Researcher: The target is a response regulator receiver domain-containing protein from Fulvimarina manganoxydans.

Target sequence: MSMSVVIVEDEALIALDLEGIVEDAGFTVAGIAIDMAEALSIVAAAKVDVAIVDLRLAKGCSGLETARHLRMHHGVATLFVSGSMSEDLVRQALSLAPVGFVEKPFTPTQIRQPLDAAHYLKRHIAL

Starting binder: NKGFEALLNLIKQSYELGKKGTEEAIEYFLLIHDKAIEALQILIKKYPEELKEEVEENKKLIEEFKKFYEENKEKLKKIKEENQ

Co-folded model of the target and the binder:
């Protein structure tokens, strides 16, 4: 019944804000990861339905590559967030058919609505 | 209904991106539209009385999305045929 979400975000205050929004929406947070290695460890240990992924992670870590791996190998749908997005990065991210793109700063509604869509799609249609 | 609103907003976001006209954004819209419309149809069949008014209230917007979908689906199909 409850959708499980992993948060891939290296800025701690933003990650905690997202965690609160996800929980307030009625969903479960499976964990918070700062990079791909941590995200992969979380999805290996528990079922995860959606990842909220920052397209630009610290120290050259690729949010896009993280999302690609989670989708291709674990069937995890993606909601992208980012403070700065080039047209080329957006173009590449769209190939993953994300459930949304959200620019920082965001409101809780901007996160909740795409998660609700993902929840309903997951119940009735493959993502 | 939360499901109806969420699915409609998903199509709307993809439509706004698709209107910018890049091939990737158009392909994204086409995929999202297919999945979200299929989900909406299932929802409407399950709860026809609950959703009847919501569908009518959003009929013009849904038709706008469908029109854009058909226009771009045919355009991409012709491009692929010409490239073969």
């Amino acid at each position: 019944m409850s959708m499980s979400v992993v948060i891939v975000e290296d800025e701690a205050l933003i990650a905690l804000d997202l965690e609160g929004i996800v929980e307030d929406a009625g969903f479960t947070v499976a964990g918070i990861a700062i990079d791909m290695a941590e995200a992969l460890s979380i999805v290996a240990a528990a079922k995860v339905d959606v990842a909220i992924v920052d397209l630009r992670l610290a120290k050259g870590c690729s949010g896009l590559e993280t999302a690609r791996h989670l989708r291709m190998h674990h069937g995890v749908a993606t909601l992208f967030v980012s403070g700065s997005m080039s047209e080329d990065l957006v173009r590449q991210a769209l190939s993953l058919a994300p459930v949304g793109f959200v620019e920082k700063p965001f409101t809780p509604t901007q996160i909740r609505q795409p998660l609700d869509a993902a929840h309903y799609l997951k119940r009735h249609i493959a993502l | 209904n939360k499901g109806f609103e969420a699915l409609l907003n998903l199509i709307k976001q993809s439509y706004e991106l698709g209107k910018k006209g890049t091939e990737e954004a158009i392909e994204y819209f086409l995929l999202i539209h297919d999945k979200a419309i299929e989900a909406l149809q299932i929802l409407i069949k399950k709860y026809p009385e609950e959703l009847k008014e919501e569908v009518e209230e959003n009929k013009k917007l849904i038709e706008e999305f469908k029109k854009f979908y058909e226009e771009n689906k045919e355009k991409l199909k012709k491009i692929k045929e010409e490239n073969q």

Modeller: All structures and outcomes here are computed predictions, not experimental measurements.

Researcher: The first round is L10Y. Binder L10, in helix 1, rests against target V99 and A117. Could this cost the binder some grip?

Modeller: Yes, the predicted grip loosens sharply, and the binder cannot be placed reliably. Tyrosine is probably too bulky for this nonpolar spot. The starting design remains our template.

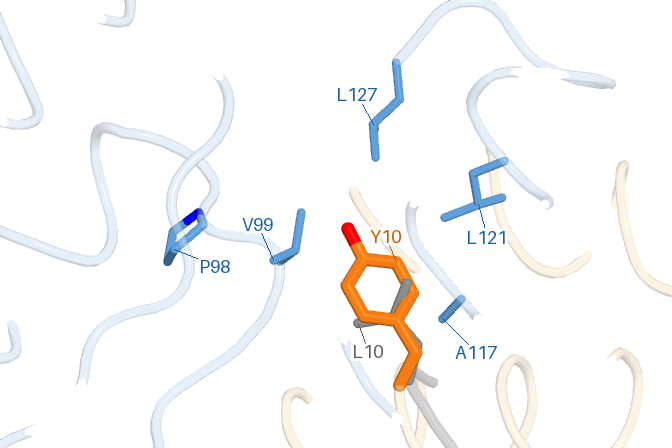
L10Y, with the old side chain gray, the new one orange, and target residues including V99, A117 and L121 blue. Dashes in these pictures mark polar contacts in a single prediction; only those that persist from model to model count as bonds in the text.

Researcher: Binder G3, in helix 1, grazes target Y120. Tell me whether G3E leaves binding better or worse.

Modeller: Far better, by prediction, so it joins the template. Binder E3 now lies against target Y120, binder L43 gains a backbone hydrogen bond to that tyrosine, and binder A6 reaches target Q113. Replacing glycine likely adds contact surface and steadies the helix.

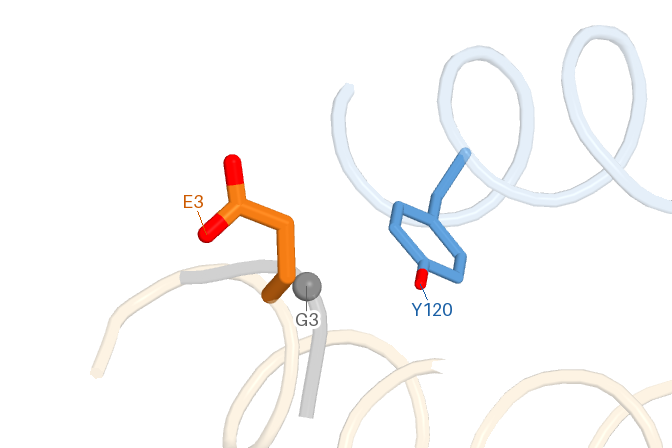
G3E beside target Y120.

Researcher: Binder E53, in helix 3, has no lasting target contact. Is E53K deleterious?

Modeller: No, it is predicted to be neutral. Lysine also stays clear of the target, which may explain why reversing the charge matters little. The template keeps E53.

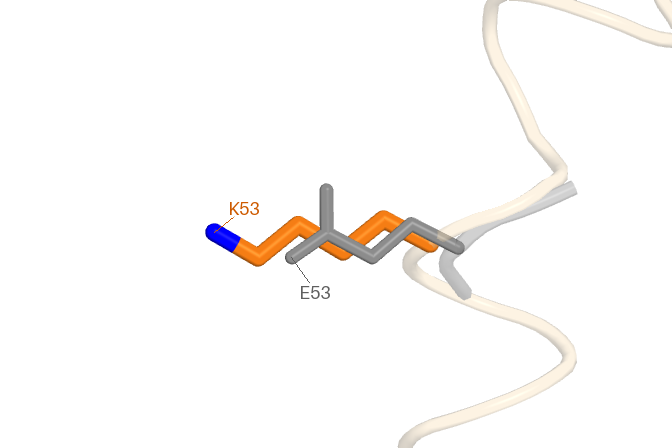
E53K, with no target residue close enough to draw.

Researcher: Binder L31, in helix 2, brushes target A97. Does L31D retain, exceed or fall short of the template's binding?

Modeller: It retains the predicted binding but is not adopted. Aspartate also just brushes that alanine, suggesting a tolerant edge position. Binder K35 comes near the similarly charged target R71 without evident cost.

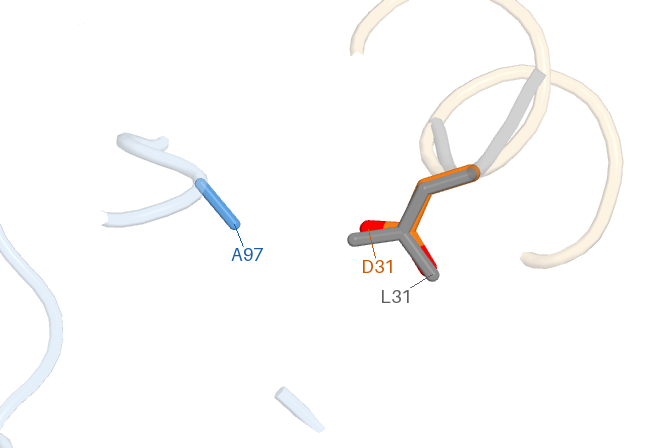
L31D beside target A97.

Researcher: Next is E3S+Q13R+E24D+I42R. Binder E3 touches target Y120, and binder Q13 meets target G100 and hydrogen-bonds to the F101 backbone. In helix 2, binder E24 forms a salt bridge with target R91, while binder I42 skims target Y120, H124 and I125. Does this set do anything to binding?

Modeller: Yes, it greatly weakens predicted binding and is discarded. Binder S3 hardly reaches the tyrosine, R13 disengages, D24 keeps contact without the salt bridge, and L43 loses its hydrogen bond. Binder R42 bonds to the target's H124 backbone and touches I125. The losses probably outweigh that gain, but no single change can be blamed.

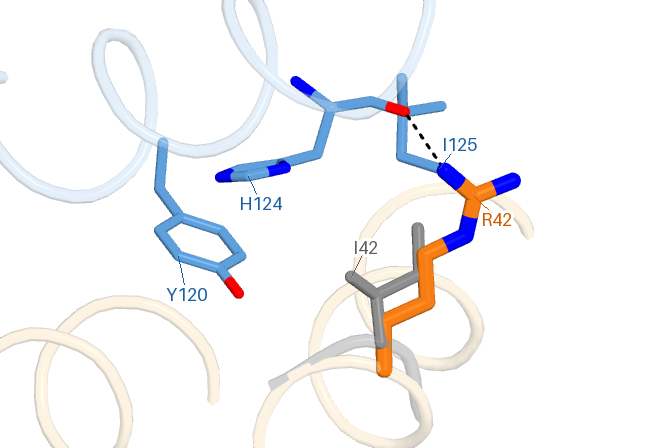
I42R among target Y120, H124 and I125.

Researcher: Consider E5Q+Y28I+E38A+L43F. Binder E5 grazes target Q113. In helix 2, binder Y28 covers target L94, A97 and P98, hydrogen-bonding to the proline's backbone. Binder E38 and L43 meet target I125 and Y120, respectively. Is affinity enhanced?

Modeller: No, predicted affinity is greatly diminished, with no dependable bound arrangement, so the template stands. Losing the ring and hydroxyl of binder Y28 is one plausible cause, though this round does not isolate it.

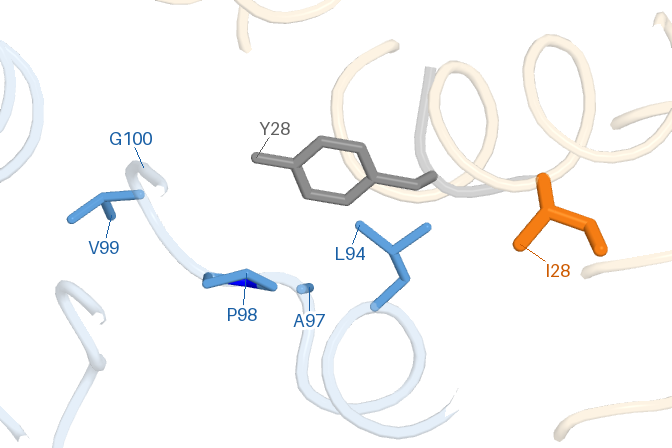
Y28I laid onto the earlier design's pose, near target L94, A97 and P98.

Researcher: Binder K2, in helix 1, only just reaches target D116. Could K2S cost some grip?

Modeller: No, the modelled grip stays about as before. Serine makes no steady contact, and the lysine probably contributed little. Elsewhere, binder E24 loses its salt bridge to target R91, suggesting that bridge is dispensable. The template keeps K2.

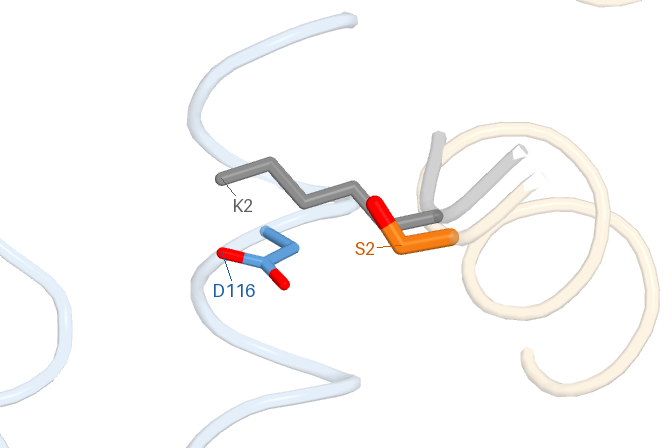
K2S near target D116.

Researcher: Binder A39, in helix 2, sits against target Y120. Is binding better or worse with A39N?

Modeller: Far worse in the prediction, so alanine stays. Asparagine touches target Y120 and L121, but binder A6 and E38 lose their respective contacts with target Q113 and I125, and binder L43 loses its hydrogen bond. The larger side chain may wedge the surfaces apart.

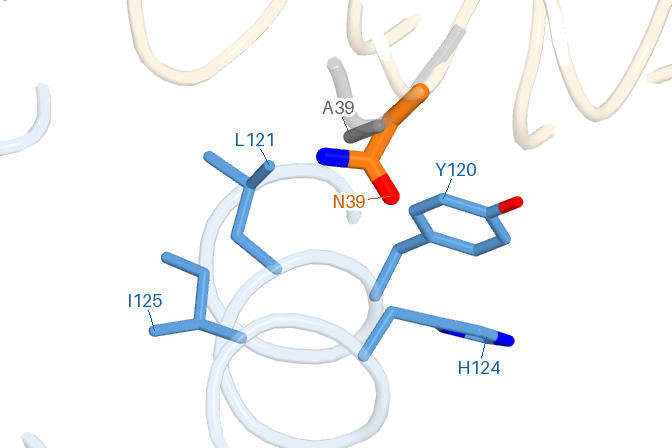
A39N among target Y120, L121, H124 and I125.

Researcher: Binder E3 leans on target Y120. Is E3K deleterious?

Modeller: Yes, it is predicted to be deleterious, so glutamate stays. Lysine still leans on that ring, so the contacts do not explain the drop. A negative charge may better suit the start of the helix.

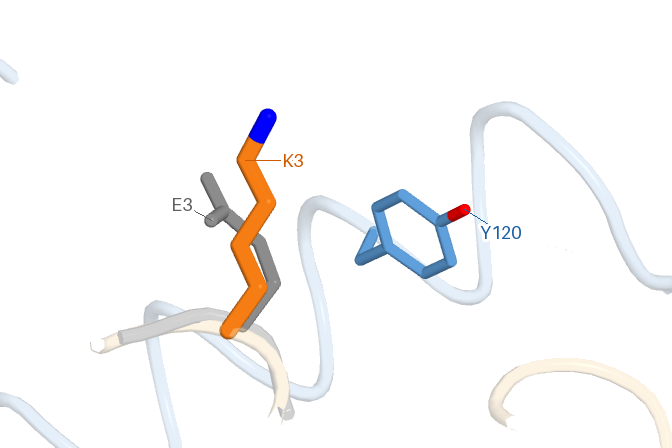
E3K beside target Y120.

Researcher: Binder K46, in helix 2, has no stable partner on the target. Does K46Q retain, exceed or fall short of the template's binding?

Modeller: It exceeds it in the model and becomes the new template. Glutamine hydrogen-bonds to target Y120, so its neutral amide likely suits this spot better than lysine's charged tip.

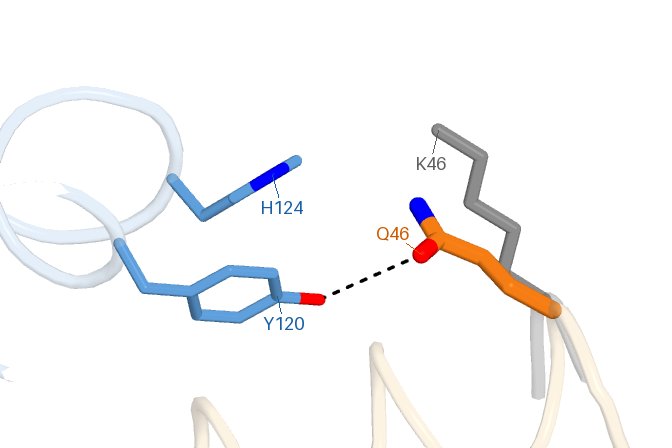
K46Q near target Y120 and H124.

Researcher: Now Q13N+E24K+Y28L+K35Y. Binder Q13 and Y28 bond to the target backbone at F101 and P98, while binder E24 and K35 touch target R91 and I125. Does this affect binding at all?

Modeller: Yes, predicted binding weakens severely, leaving no trustworthy placement, and the set is dropped. The shorter side chains may miss their backbone partners, and lysine may repel target R91, but these effects cannot be separated.

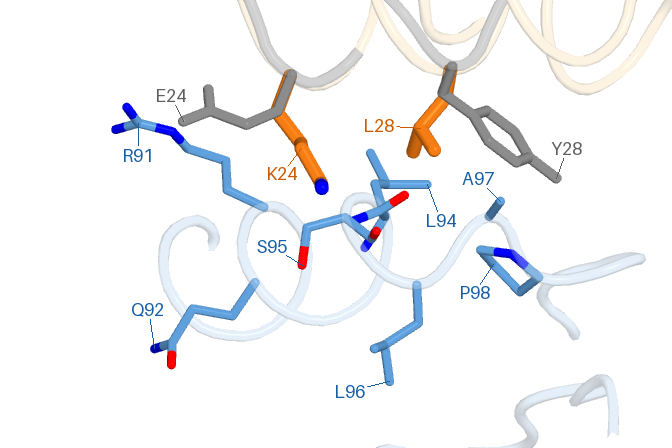
Y28L+E24K laid onto the earlier design's pose, near target R91, L94, A97 and P98.

Researcher: Take L17E+L31I+I42L+Q46E. Binder L17, in helix 1, and L31 skim target L94 and A97, respectively. Binder I42 now rests on target H124, and binder Q46 bonds to target Y120. Does the variant show enhanced affinity?

Modeller: No, computed affinity is comparable, and the template is unchanged. Binder E17 settles against target L94, I31 and L42 of the binder make only glancing contact, and its E46 disengages. Binder N9 and Q13 lose hydrogen bonds, and binder K35 leaves target I125. The new contact may compensate, but why so much loss is tolerated is unclear.

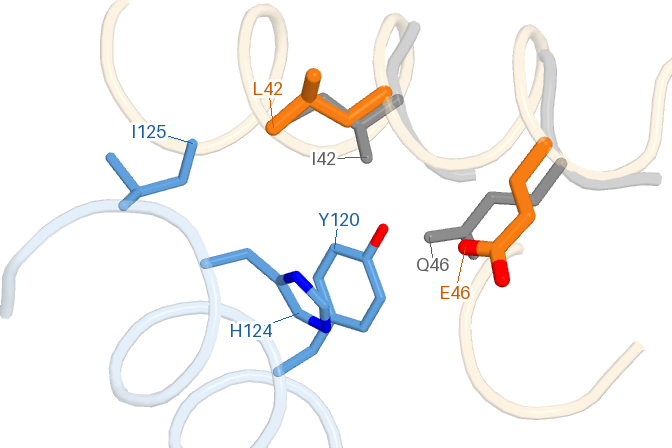
I42L+Q46E near target Y120, H124 and I125.

Researcher: Binder G18, in helix 1, makes no regular target contact. Could G18I loosen the grip?

Modeller: Yes, the predicted grip loosens, so glycine stays. Isoleucine does not engage the target either. Binder N9 gains packing against target Q113, but binder L10 and K35 lose target V99 and I125. The added bulk may shift the binder's helices.

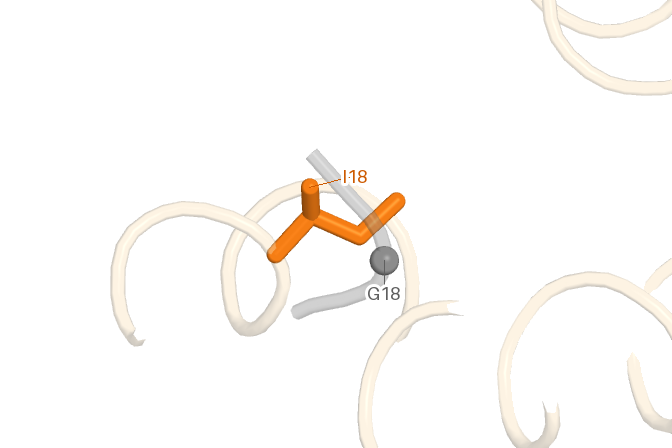
G18I, with no target residue near enough to show.

Researcher: Binder Q41, in helix 2, does not consistently touch the target. Does Q41K leave binding better or worse?

Modeller: Neither; predicted binding looks about equal. Lysine finds no partner either, probably because the position lies outside the interface. The template keeps Q41.

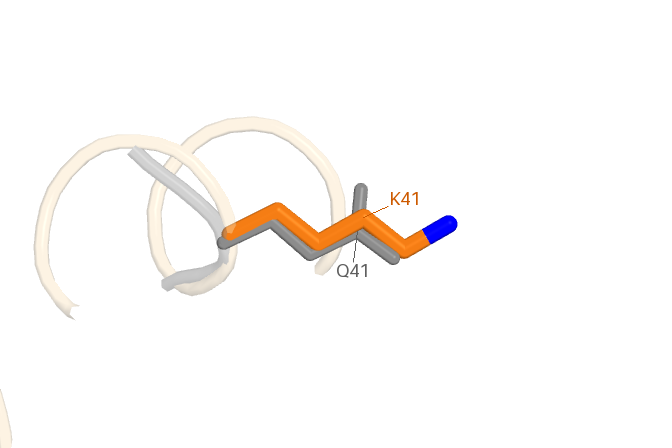
Q41K, with no target residue within drawing range.

Researcher: This round is N9Q+L17F+K66E+F68A. Binder N9 hydrogen-bonds to target Q113, and binder L17 grazes target L94. Binder K66 and F68, in helix 3, lack steady target contacts. Is affinity enhanced over the template?

Modeller: Yes, predicted affinity is enhanced, and the whole set carries forward. Binder F17 nestles against target V90, L94 and F101. Binder Q9 only brushes target Q113, binder Q13 leaves target G100, and the helix 3 positions remain unengaged. An aromatic ring covering that hydrophobic patch is the likeliest reason, though no variant tests it alone.

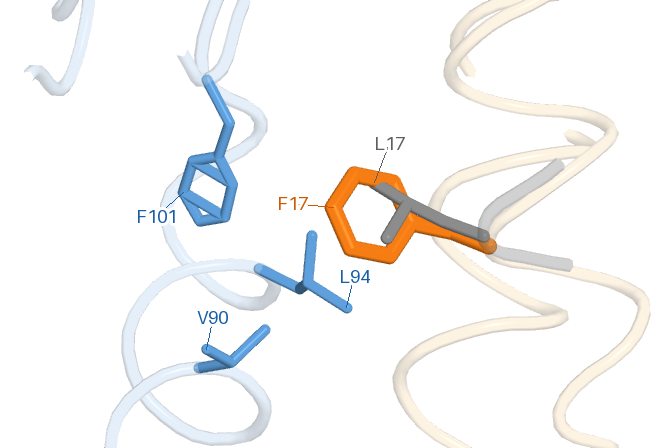
L17F against target V90, L94 and F101.

Researcher: Binder A39 still rests on target Y120. Does A39I retain, exceed or fall short of the template's binding?

Modeller: It falls far short in the prediction and is not kept. Isoleucine reaches target L121, H124 and I125. Binder E3 gains a salt bridge to target R123, and binder A6 trades target Q113 for Y120. However, binder I42 leaves target H124, and binder L43 loses its hydrogen bond. Since polar asparagine also hurts, size seems to be the problem.

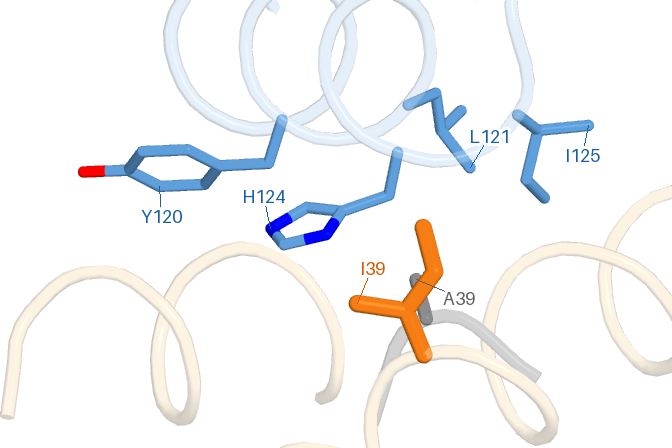
A39I among target Y120, L121, H124 and I125.

Researcher: Which design is best overall?

Modeller: The one carrying G3E+N9Q+L17F+K46Q+K66E+F68A. It is predicted to bind far better than the start, with a confidently modelled interface.

Its sequence: NKEFEALLQLIKQSYEFGKKGTEEAIEYFLLIHDKAIEALQILIKQYPEELKEEVEENKKLIEEFEKAYEENKEKLKKIKEENQ

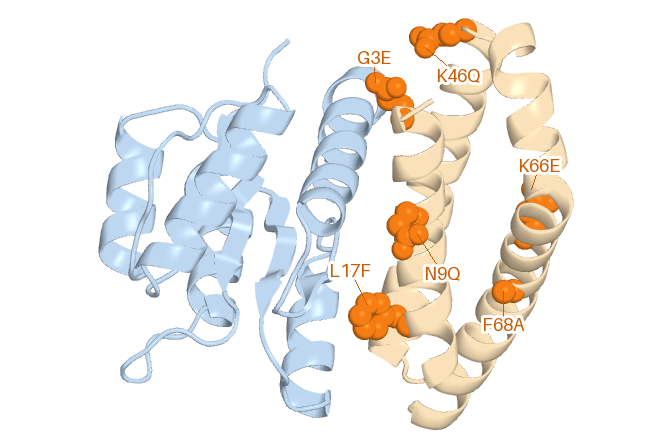
The final complex, with the target pale blue, the binder pale orange, and side chains that differ from the start as orange spheres.

Researcher: What does this target want from a binder?

Modeller: The predictions favor surrounding target Y120, using binder glutamate at 3, leucines at 7 and 43, a small alanine at 39 and a hydrogen-bonding glutamine at 46. They also favor compact nonpolar residues, binder A6 and L10, against target A117.

With less certainty, because the evidence comes from combined changes, they favor aromatic binder F17 and Y28 around target L94. Binder Y28 and Q13 also bond to the target backbone, although the glutamine's bond appears expendable.

Avoid extra bulk at binder positions 10, 18 and 39, and glycine or lysine at 3. Single changes at binder positions 2, 31, 41 and 53 make little predicted difference.